# Nanobody variants against LeuD

The surface covered by this nanobody combined a stretch of β-strand, a helix and neighboring loops, with hydrophobic side chains lying beside acidic and polar ones. It belonged to LeuD, the small subunit of 3-isopropylmalate dehydratase from Roseobacteraceae.

Target sequence: MQMEGRAFILGNDIANDGHLMALEFALSRESDPEILRHQIFKGLDEALADQLTPGDLIVTGRRFAQGNPHIQGFIGLQGARIGLLTESIPSSSYRLAINAGVPLLPSCPGLRAQTTQGDILRVDFETGSVLNVTSGEELNFAPIPVHARAIIMAGGWPPMFKARLKQQKQSRERNHSLDSNIKCNG

Starting nanobody: QVQLVESGGGVVQPGRSLRLSCAASGFGDILVVMGWYRQAPGKQRELVASIQTDGGKTNYADSVKGRFTISRDNSKNTMYLQMNSLKPEDTAVYYCARGYFRLSRDPSDVKYWGQGTQVTVSS

Predicted structure:
């Protein structure tokens, strides 16, 4: 689980509602990653979403995505294929990132201070290794637990559960259809 | 919505000074590059100076080095261009500009423009 991309440097206290994602998308219960990826960070910088490419990395200060625990911003980050390297992140937002399938190192002290805007970072989310390809410096941080990484690799918790429930429903519907055919034949 | 509003332009005699301001609003705490471009009549828009919003890296066009100083007040989200020893060739419309990684001779690197402020240096 590795990514290599450009670092976009954000500050402390980036709000979940308003900075990362407009509240209207939580109120409408929008869940389409393709829609939401174009809406990330509009309250922070209206053009930022259009500048991001898959593999790019958001490097933040303390308390990233603070405030109400709405998942839509993290769904957008996953849809854009963007990884997160935060100095810190509130526990509720940490769980949202995992559940949305966003690659994350949640405790990266010193990384932001040692990274220049646009540096190329190579991140191994399994080991916590961060190589700044531009500067040659390497830092190591604690990776998230194995269980959390498995959720990210599956594309997040809600899509994984929805797909499994849909598969169970389709199997039950096929079995019900087969039972009806058996009744007609038997 | 990001807005850049310039102020401080005017008419001055050669050798005098002006300070341009660019008030930025509508965005949060993100490291970007801001700067000033200028466009003289009949000329292409040219980069004058740029600064990363953490105050670290600055860049200047050769024609203004030693005369102009770019700076930023993070508490007011305002960028300044101190223009000393002004010359008639500094006459132009000055535009505040914002990009993500760098500002260059290619104005397409600019993501947001101000409306411009006129600077006229004449006797």
């Amino acid at each position: 689980m590795q990514m290599e991309g450009r670092a976009f440097i954000l500050g402390n206290d980036i709000a979940n509602d308003g900075h990362l994602m407009a509240l209207e998308f939580a109120l409408s219960r929008e869940s389409d990653p393709e829609i939401l990826r174009h809406q990330i960070f509009k309250g922070l910088d209206e053009a930022l979403a259009d500048q991001l490419t898959p593999g790019d990395l958001i490097v933040t200060g303390r308390r990233f995505a603070q405030g109400n625990p709405h998942i839509q911003g993290f769904i957008g980050l996953q849809g854009a294929r963007i990884g997160l390297l935060t100095e810190s992140i509130p526990s509720s937002s940490y769980r949202l990132a995992i559940n949305a399938g966003v690659p994350l190192l949640p405790s990266c002290p010193g990384l932001r201070a040692q990274t220049t805007q646009g540096d190329i970072l190579r991140v191994d989310f399994e080991t916590g290794s961060v190589l700044n390809v531009t500067s040659g410096e390497e830092l190591n941080f604690a990776p998230i637990p194995v269980h959390a990484r498995a959720i990210i690799m599956a594309g997040g918790w809600p899509p994984m559960f929805k797909a499994r429930l849909k598969q169970q429903k389709q199997s039950r519907e096929r079995n019900h259809s087969l039972d009806s055919n058996i009744k007609c034949n038997g | 919505q990001v807005q850049l509003v310039e102020s401080g332009g005017g008419v001055v005699q050669p050798g005098r000074s002006l300070r341009l301001s660019c008030a930025a609003s509508g965005f949060g705490d993100i490291l970007v590059v801001m700067g000033w471009y200028r466009q003289a009549p009949g000329k292409q828009r040219e980069l004058v100076a740029s600064i990363q919003t953490d105050g670290g890296k600055t860049n200047y066009a050769d024609s203004v080095k030693g005369r102009f100083t770019i700076s930023r007040d993070n508490s007011k989200n305002t960028m300044y261009l101190q223009m000393n020893s002004l010359k008639p060739e500094d006459t132009a419309v000055y535009y505040c500009a914002r990009g993500y990684f760098r500002l260059s001779r290619d104005p397409s690197d600019v993501k947001y423009w101000g409306q411009g402020t006129q600077v006229t240096v004449s006797s």

All structures and effects on binding were computed with a model, and none was measured. Residues were numbered sequentially along each chain rather than by an antibody scheme. Each round began from the best design so far and was compared with it.

Round 1. L31F altered a CDR1 leucine that lay against target Ile9 and Gln117 and hydrogen-bonded to both through its backbone. The predicted effect was negative. The variant could not be placed reliably on the target, perhaps because a rigid ring was too bulky where the two backbones met.

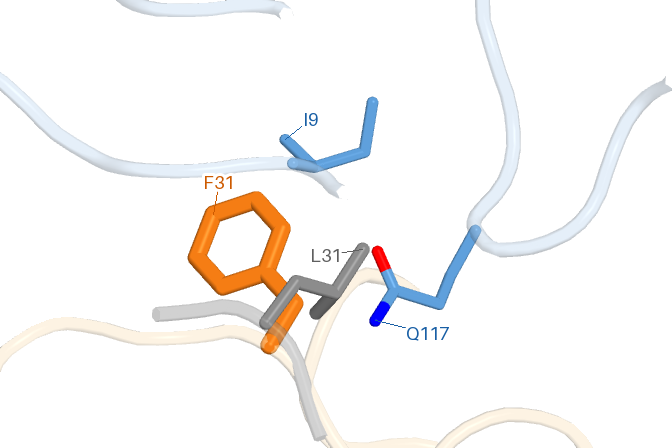
L31F beside target Ile9 and Gln117, with the old side chain in gray, the new one in orange and target residues in blue. Here and below, any dashes link polar atoms that lie close in one sampled model; only those that persist from model to model count as bonds in the text.

Round 2. F27L replaced a CDR1 phenylalanine that only grazed target Leu44 and Asp45. The calculation disfavored it and gave no dependable binding geometry. Such light contact did not explain the loss, although the ring may have helped to shape CDR1.

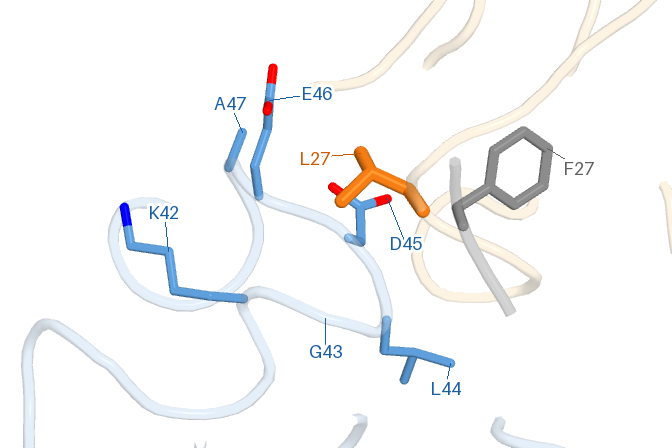
F27L, overlaid on the earlier design's pose, near target residues Lys42 to Ala47.

Round 3. F101G removed a CDR3 ring that rested against target Arg6, Phe8, Gln117 and Gly118. The mutation was computed to be unfavorable, and the binder's position became uncertain. Glycine presumably left this patch uncovered while also making the loop more flexible.

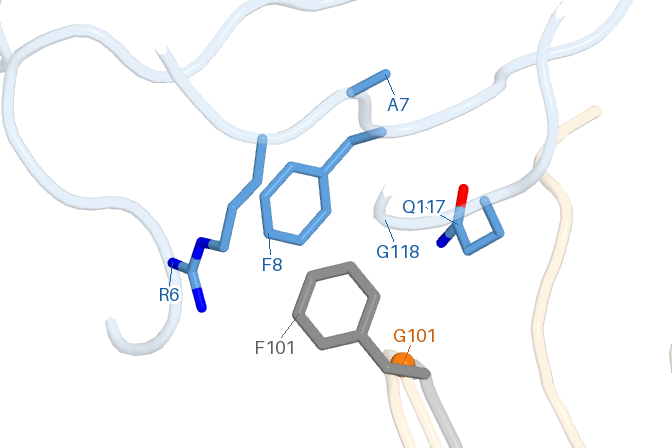
F101G, overlaid on the earlier design's pose, with target Arg6, Phe8, Gln117 and Gly118.

Round 4. D29G changed a CDR1 aspartate that sat against target Gly11 and formed a backbone-to-backbone hydrogen bond with it. The predicted effect was negative, with no well-defined complex. Glycine can form the same bond, so the cost may have come from loosening the backbone that presented it.

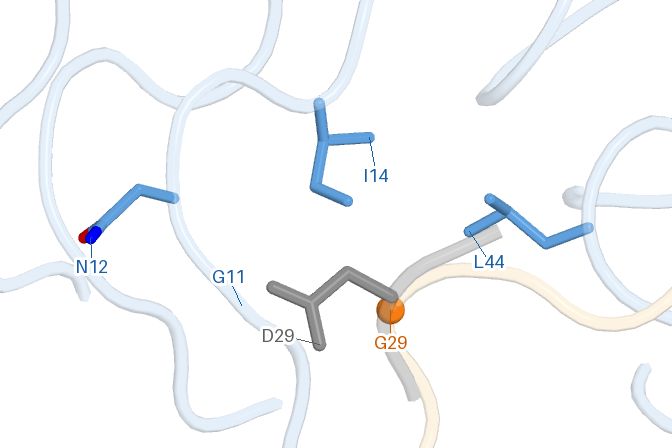
D29G with target Gly11, Asn12, Ile14 and Leu44.

Round 5. F27M put methionine in place of the ring that skimmed target Leu44 and Asp45. It was disfavored by the calculation, which again left the placement unresolved. Since neither leucine nor methionine could stand in for phenylalanine, the ring's shape probably mattered beyond its hydrophobicity.

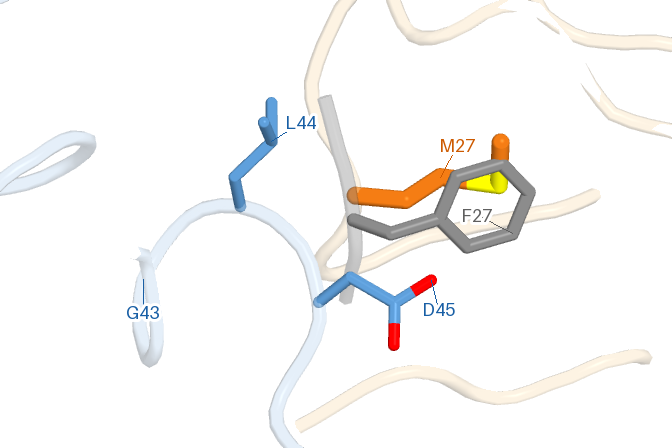
F27M with target Gly43, Leu44 and Asp45.

Round 6. K57H exchanged a CDR2 lysine in marginal contact with target Thr116. The predicted effect was about neutral, and the starting sequence remained the best design so far. Histidine made no persistent contact with the target, suggesting that this position contributed little with either side chain.

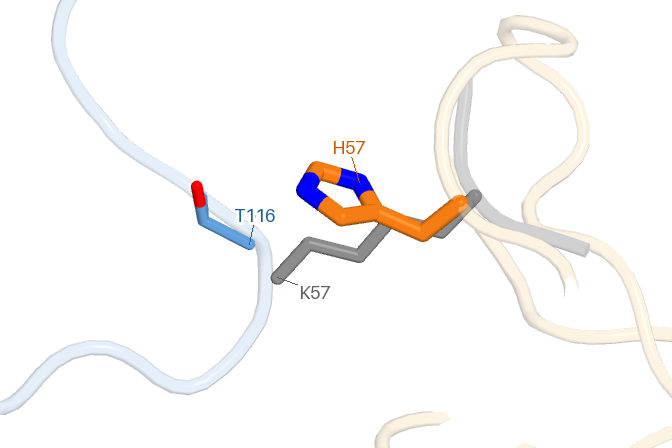
K57H near target Thr116.

Round 7. Q52R replaced a CDR2 glutamine that brushed target Thr116 and Gln117. This mutation was computed to be favorable and was carried forward. Arginine offered greater reach and more hydrogen-bond donors, but it made only faint contact with Thr116, so the contacts did not account for the gain.

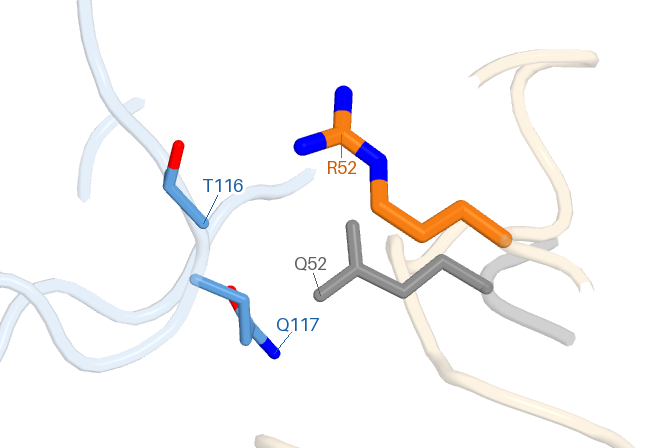
Q52R with target Thr116 and Gln117.

Round 8. R98F substituted the CDR3 arginine that formed a salt bridge with target Asp45. The predicted effect was strongly negative, and no trustworthy arrangement of the two proteins emerged. Phenylalanine offered neither a charge nor a hydrogen-bond donor, so losing the carboxylate's partner was the likely cause.

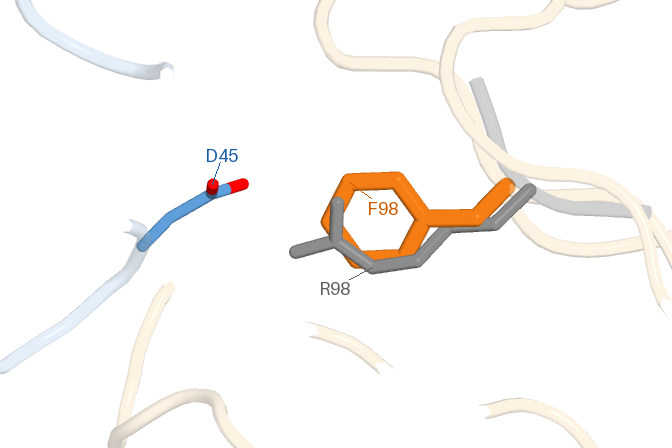
R98F with target Asp45.

Round 9. K111Q changed a CDR3 lysine that, in the best design so far, hydrogen-bonded to target Gln51. The calculation disfavored the mutation. Glutamine only grazed target Ala47 and Gln51, while binder Tyr112 switched its hydrogen bond from target Asp45 to Glu46. These shifts did not point to a clear cause.

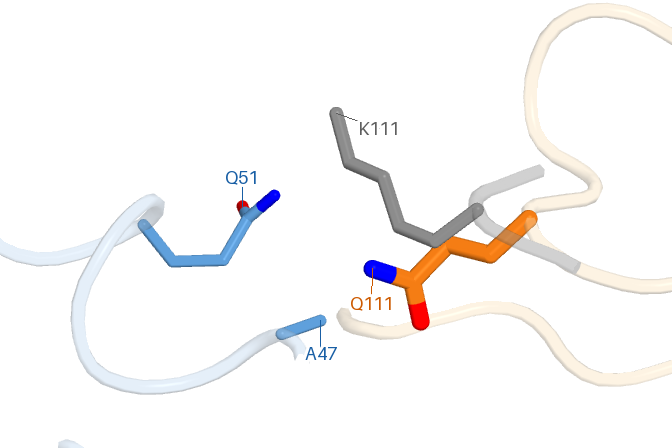
K111Q with target Ala47 and Gln51.

Round 10. Y112N replaced a CDR3 tyrosine that lay against target Ala47 and hydrogen-bonded to its backbone and to target Asp45. It was computed to be unfavorable. Asparagine kept no lasting contact, probably because it was too short to reach the surface that the tyrosine had covered.

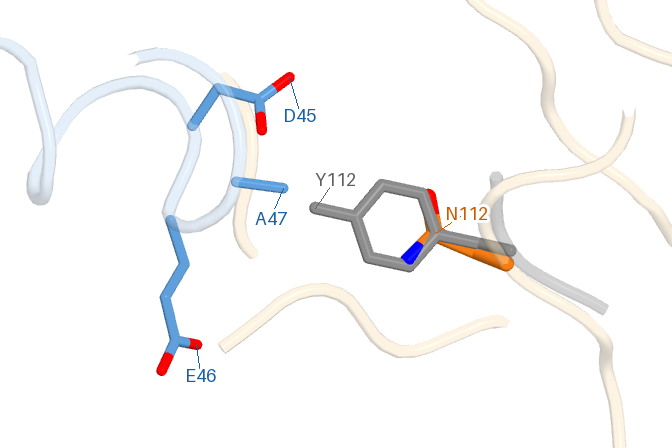
Y112N with target Asp45, Glu46 and Ala47.

Round 11. K111N placed asparagine where lysine had hydrogen-bonded to target Gln51. The predicted effect was strongly positive, and the variant became the best design so far. Asn111 itself scarcely reached target Ala47, but binder Val2 now met target Glu46, and binder Tyr100 met Ala47. Binder Tyr112 traded its hydrogen bonds to target Asp45 and the Ala47 backbone for one to Glu46. K111Q had also removed the charge and redirected Tyr112, so neither change was enough to explain the gain. The shorter side chain may have let its neighbors settle closer to the target.

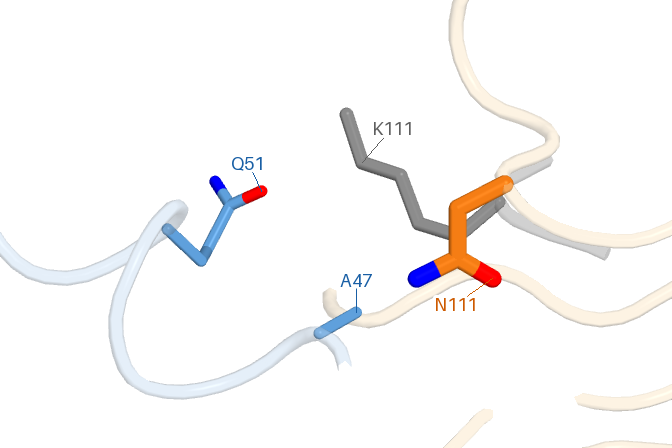
K111N with target Ala47 and Gln51.

Round 12. L31A and Y100F were made together. Binder Leu31 had touched target Ile9, Thr116 and Gln117. Binder Tyr100 had lain against target Asp45, Ala47, Leu48 and Gln51, with hydrogen bonds to Asp45 and the Leu48 backbone. The pair was favored by the calculation, and both mutations were kept. Ala31 lost the Thr116 contact but preserved its backbone hydrogen bonds, while Phe100 covered the same residues without the tyrosine's hydrogen bonds. Binder Arg52 gave up a hydrogen bond it had by then formed with Thr116 and, along with binder Asp54, bonded to the Gln117 backbone. Binder Phe101 also reached Gln51. The smaller residue at 31 may have made room for CDR2, although neither mutation was tested alone.

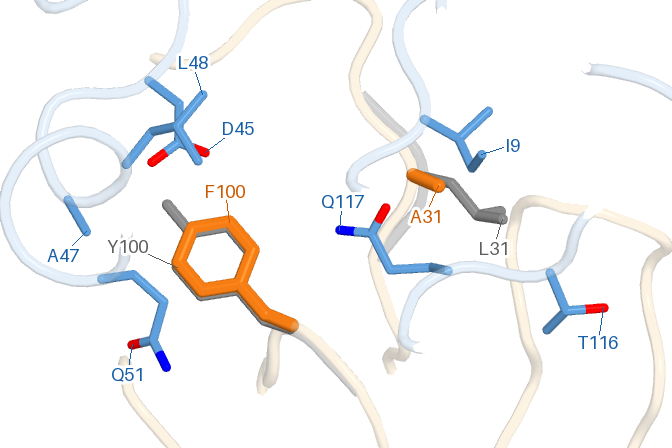
L31A and Y100F with target Ile9, Asp45, Ala47, Leu48, Gln51, Thr116 and Gln117.

Round 13. G28N added a side chain to the CDR1 glycine whose backbone hydrogen-bonded to that of target Leu44. It was computed to be highly unfavorable. The binder adopted a different pose, in which Asn28 had no stable contact with the target. The original fit may have required a close approach or a backbone conformation that only glycine readily allowed.

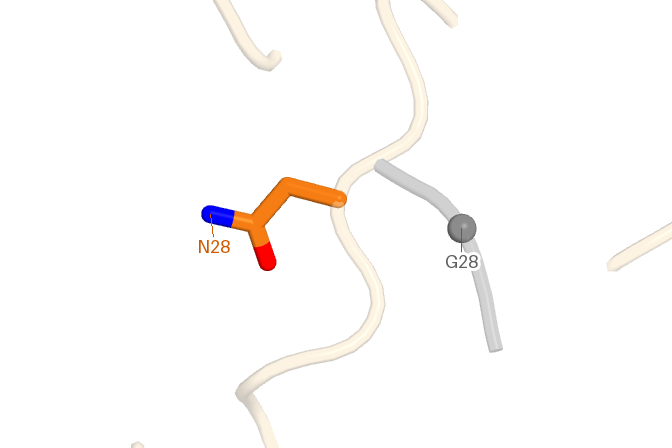
G28N, with the earlier binder overlaid on the variant's pose and no target residue near enough to be drawn.

Round 14. Y112N was repeated in the newer background, where the tyrosine rested on target Glu46 and Ala47 and hydrogen-bonded to Glu46. Once more the predicted effect was negative. Asparagine made no sustained contact, binder Ile30 lost touch with target Asp45, and binder Phe101 left target Gln51. The tyrosine's reach seemed useful whichever acidic residue it bonded to.

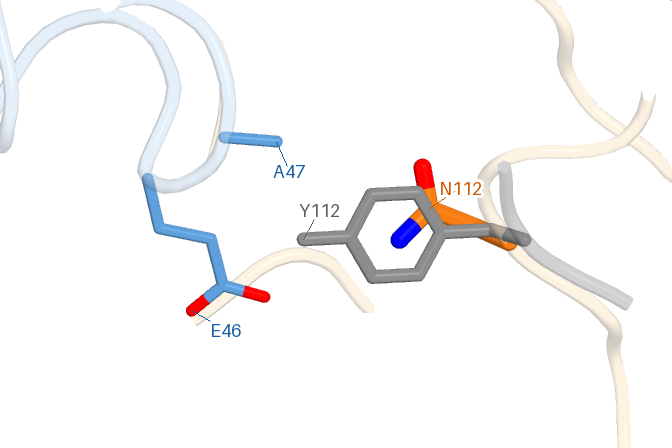
Y112N with target Glu46 and Ala47.

Round 15. I30Y changed a CDR1 isoleucine nestled against target Leu10, Asp45 and Leu48. The calculation strongly disfavored it. Tyrosine touched target Phe8, Leu10, Leu44 and Asp45 and hydrogen-bonded to Asp45 and the Leu44 backbone, and binder Phe100 also reached Phe8. However, position 30 no longer met Leu48, binder Val2 lost its hold on target Glu46, and binder Phe27 lost contact with Asp45. The larger ring probably made its own contacts at the expense of the surrounding fit.

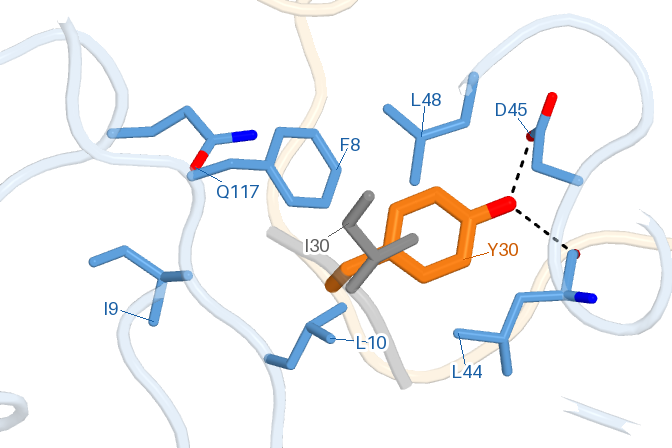
I30Y with target Phe8, Leu10, Leu44, Asp45 and Leu48.

Round 16. G28D and Y112L replaced the glycine bonded to the backbone of target Leu44 and the tyrosine lying on target Glu46 and Ala47. Their combined predicted effect was strongly negative. Neither new residue engaged the target consistently. Binder Ile30 gained contact with Leu44, but binder Val2 and Phe27 came away from target Glu46 and Asp45, respectively. Both positions had been sensitive to single mutations, so either change could have contributed.

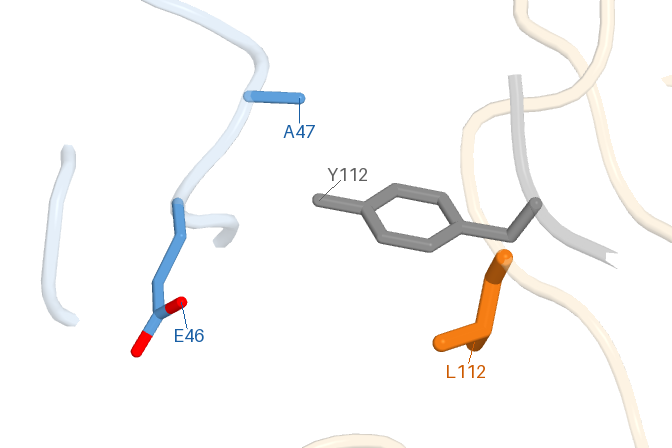
Y112L with target Glu46 and Ala47.

Round 17. F27S and D54Y changed the CDR1 ring, now resting on target Asp45, and the CDR2 aspartate bonded to the backbone of target Gln117. The pair was computed to be unfavorable. Ser27 only brushed target Leu44, and Tyr54 leaned on target Ile9 without the former hydrogen bond. Binder Ile30 lost its Asp45 contact, and binder Tyr112 moved its hydrogen bonding from target Glu46 to Asp45 and the Ala47 backbone. A cost from losing Phe27 would agree with rounds 2 and 5, but the share of D54Y could not be separated.

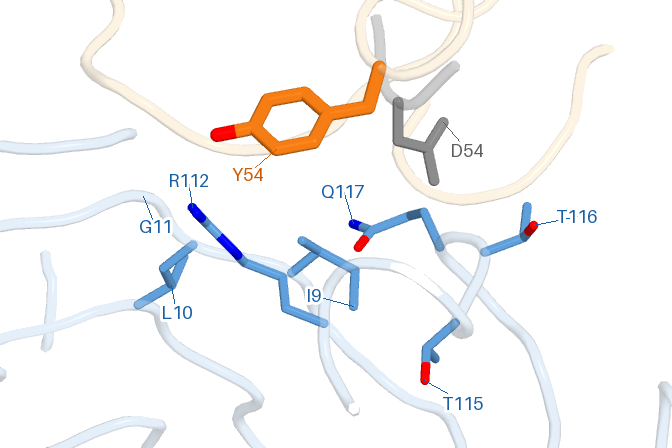
D54Y with target Ile9, Thr116, Gln117 and nearby residues.

Round 18. G28A added a methyl group to the glycine that hydrogen-bonded to the backbone of target Leu44. The mutation was strongly disfavored by the calculation. Alanine touched Leu44, but the backbone bond was gone. Binder Phe27 lost target Asp45, binder Phe101 lost target Gln51, and binder Tyr112 shifted as in round 17. Even the smallest side chain apparently disturbed the approach of this loop.

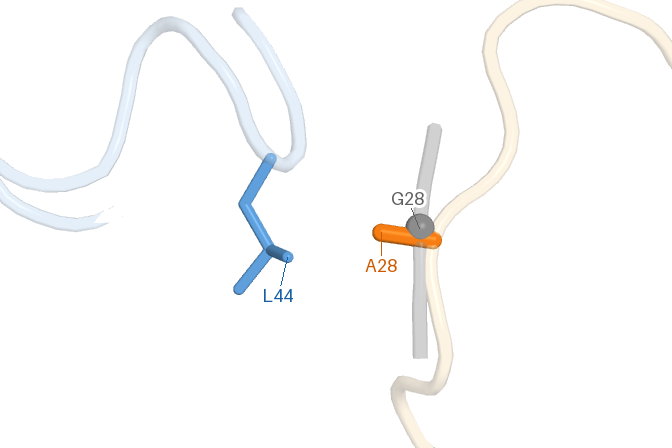
G28A with target Leu44.

The best design overall came from round 12 and carried L31A, Q52R, Y100F and K111N. It was computed to be far more favorable than the start, and its interface was predicted with confidence.

Final nanobody: QVQLVESGGGVVQPGRSLRLSCAASGFGDIAVVMGWYRQAPGKQRELVASIRTDGGKTNYADSVKGRFTISRDNSKNTMYLQMNSLKPEDTAVYYCARGFFRLSRDPSDVNYWGQGTQVTVSS

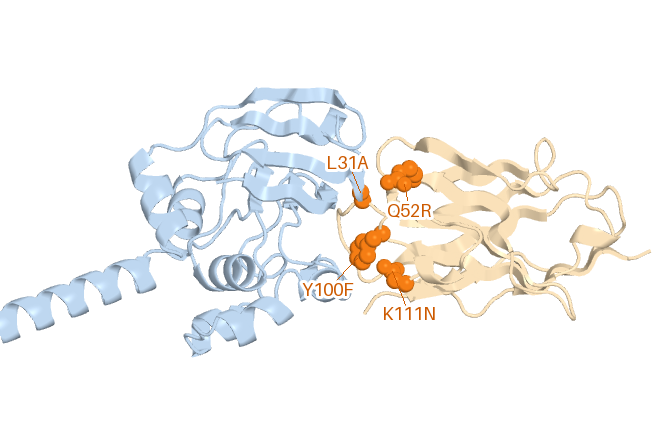
The whole final complex, with the target in pale blue, the binder in pale orange and side chains that differ from the start as orange spheres.

Against this target, the predictions favored a CDR1 that bonded backbone to backbone, with binder Gly28, Asp29 and Ala31 meeting target Leu44, Gly11 and Ile9, respectively. That loop did best with phenylalanine at 27, glycine at 28, aspartate rather than glycine at 29, and a compact hydrophobic residue at 30 against target Leu10 and Leu48.

In CDR3, the calculation favored arginine at 98 opposite target Asp45, along with aromatic rings at 100 against the target helix, at 101 by target Phe8 and at 112 over target Glu46 and Ala47. At the rim of the interface, it preferred asparagine to lysine or glutamine at binder position 111, and arginine to glutamine at 52. Ala31 and Phe100 were supported only as a pair.

The largest predicted penalties came from adding a side chain at binder position 28, placing tyrosine at 30 and replacing Arg98 with phenylalanine. The predictions also argued against phenylalanine at 31 and against removing the rings at 27, 101 or 112.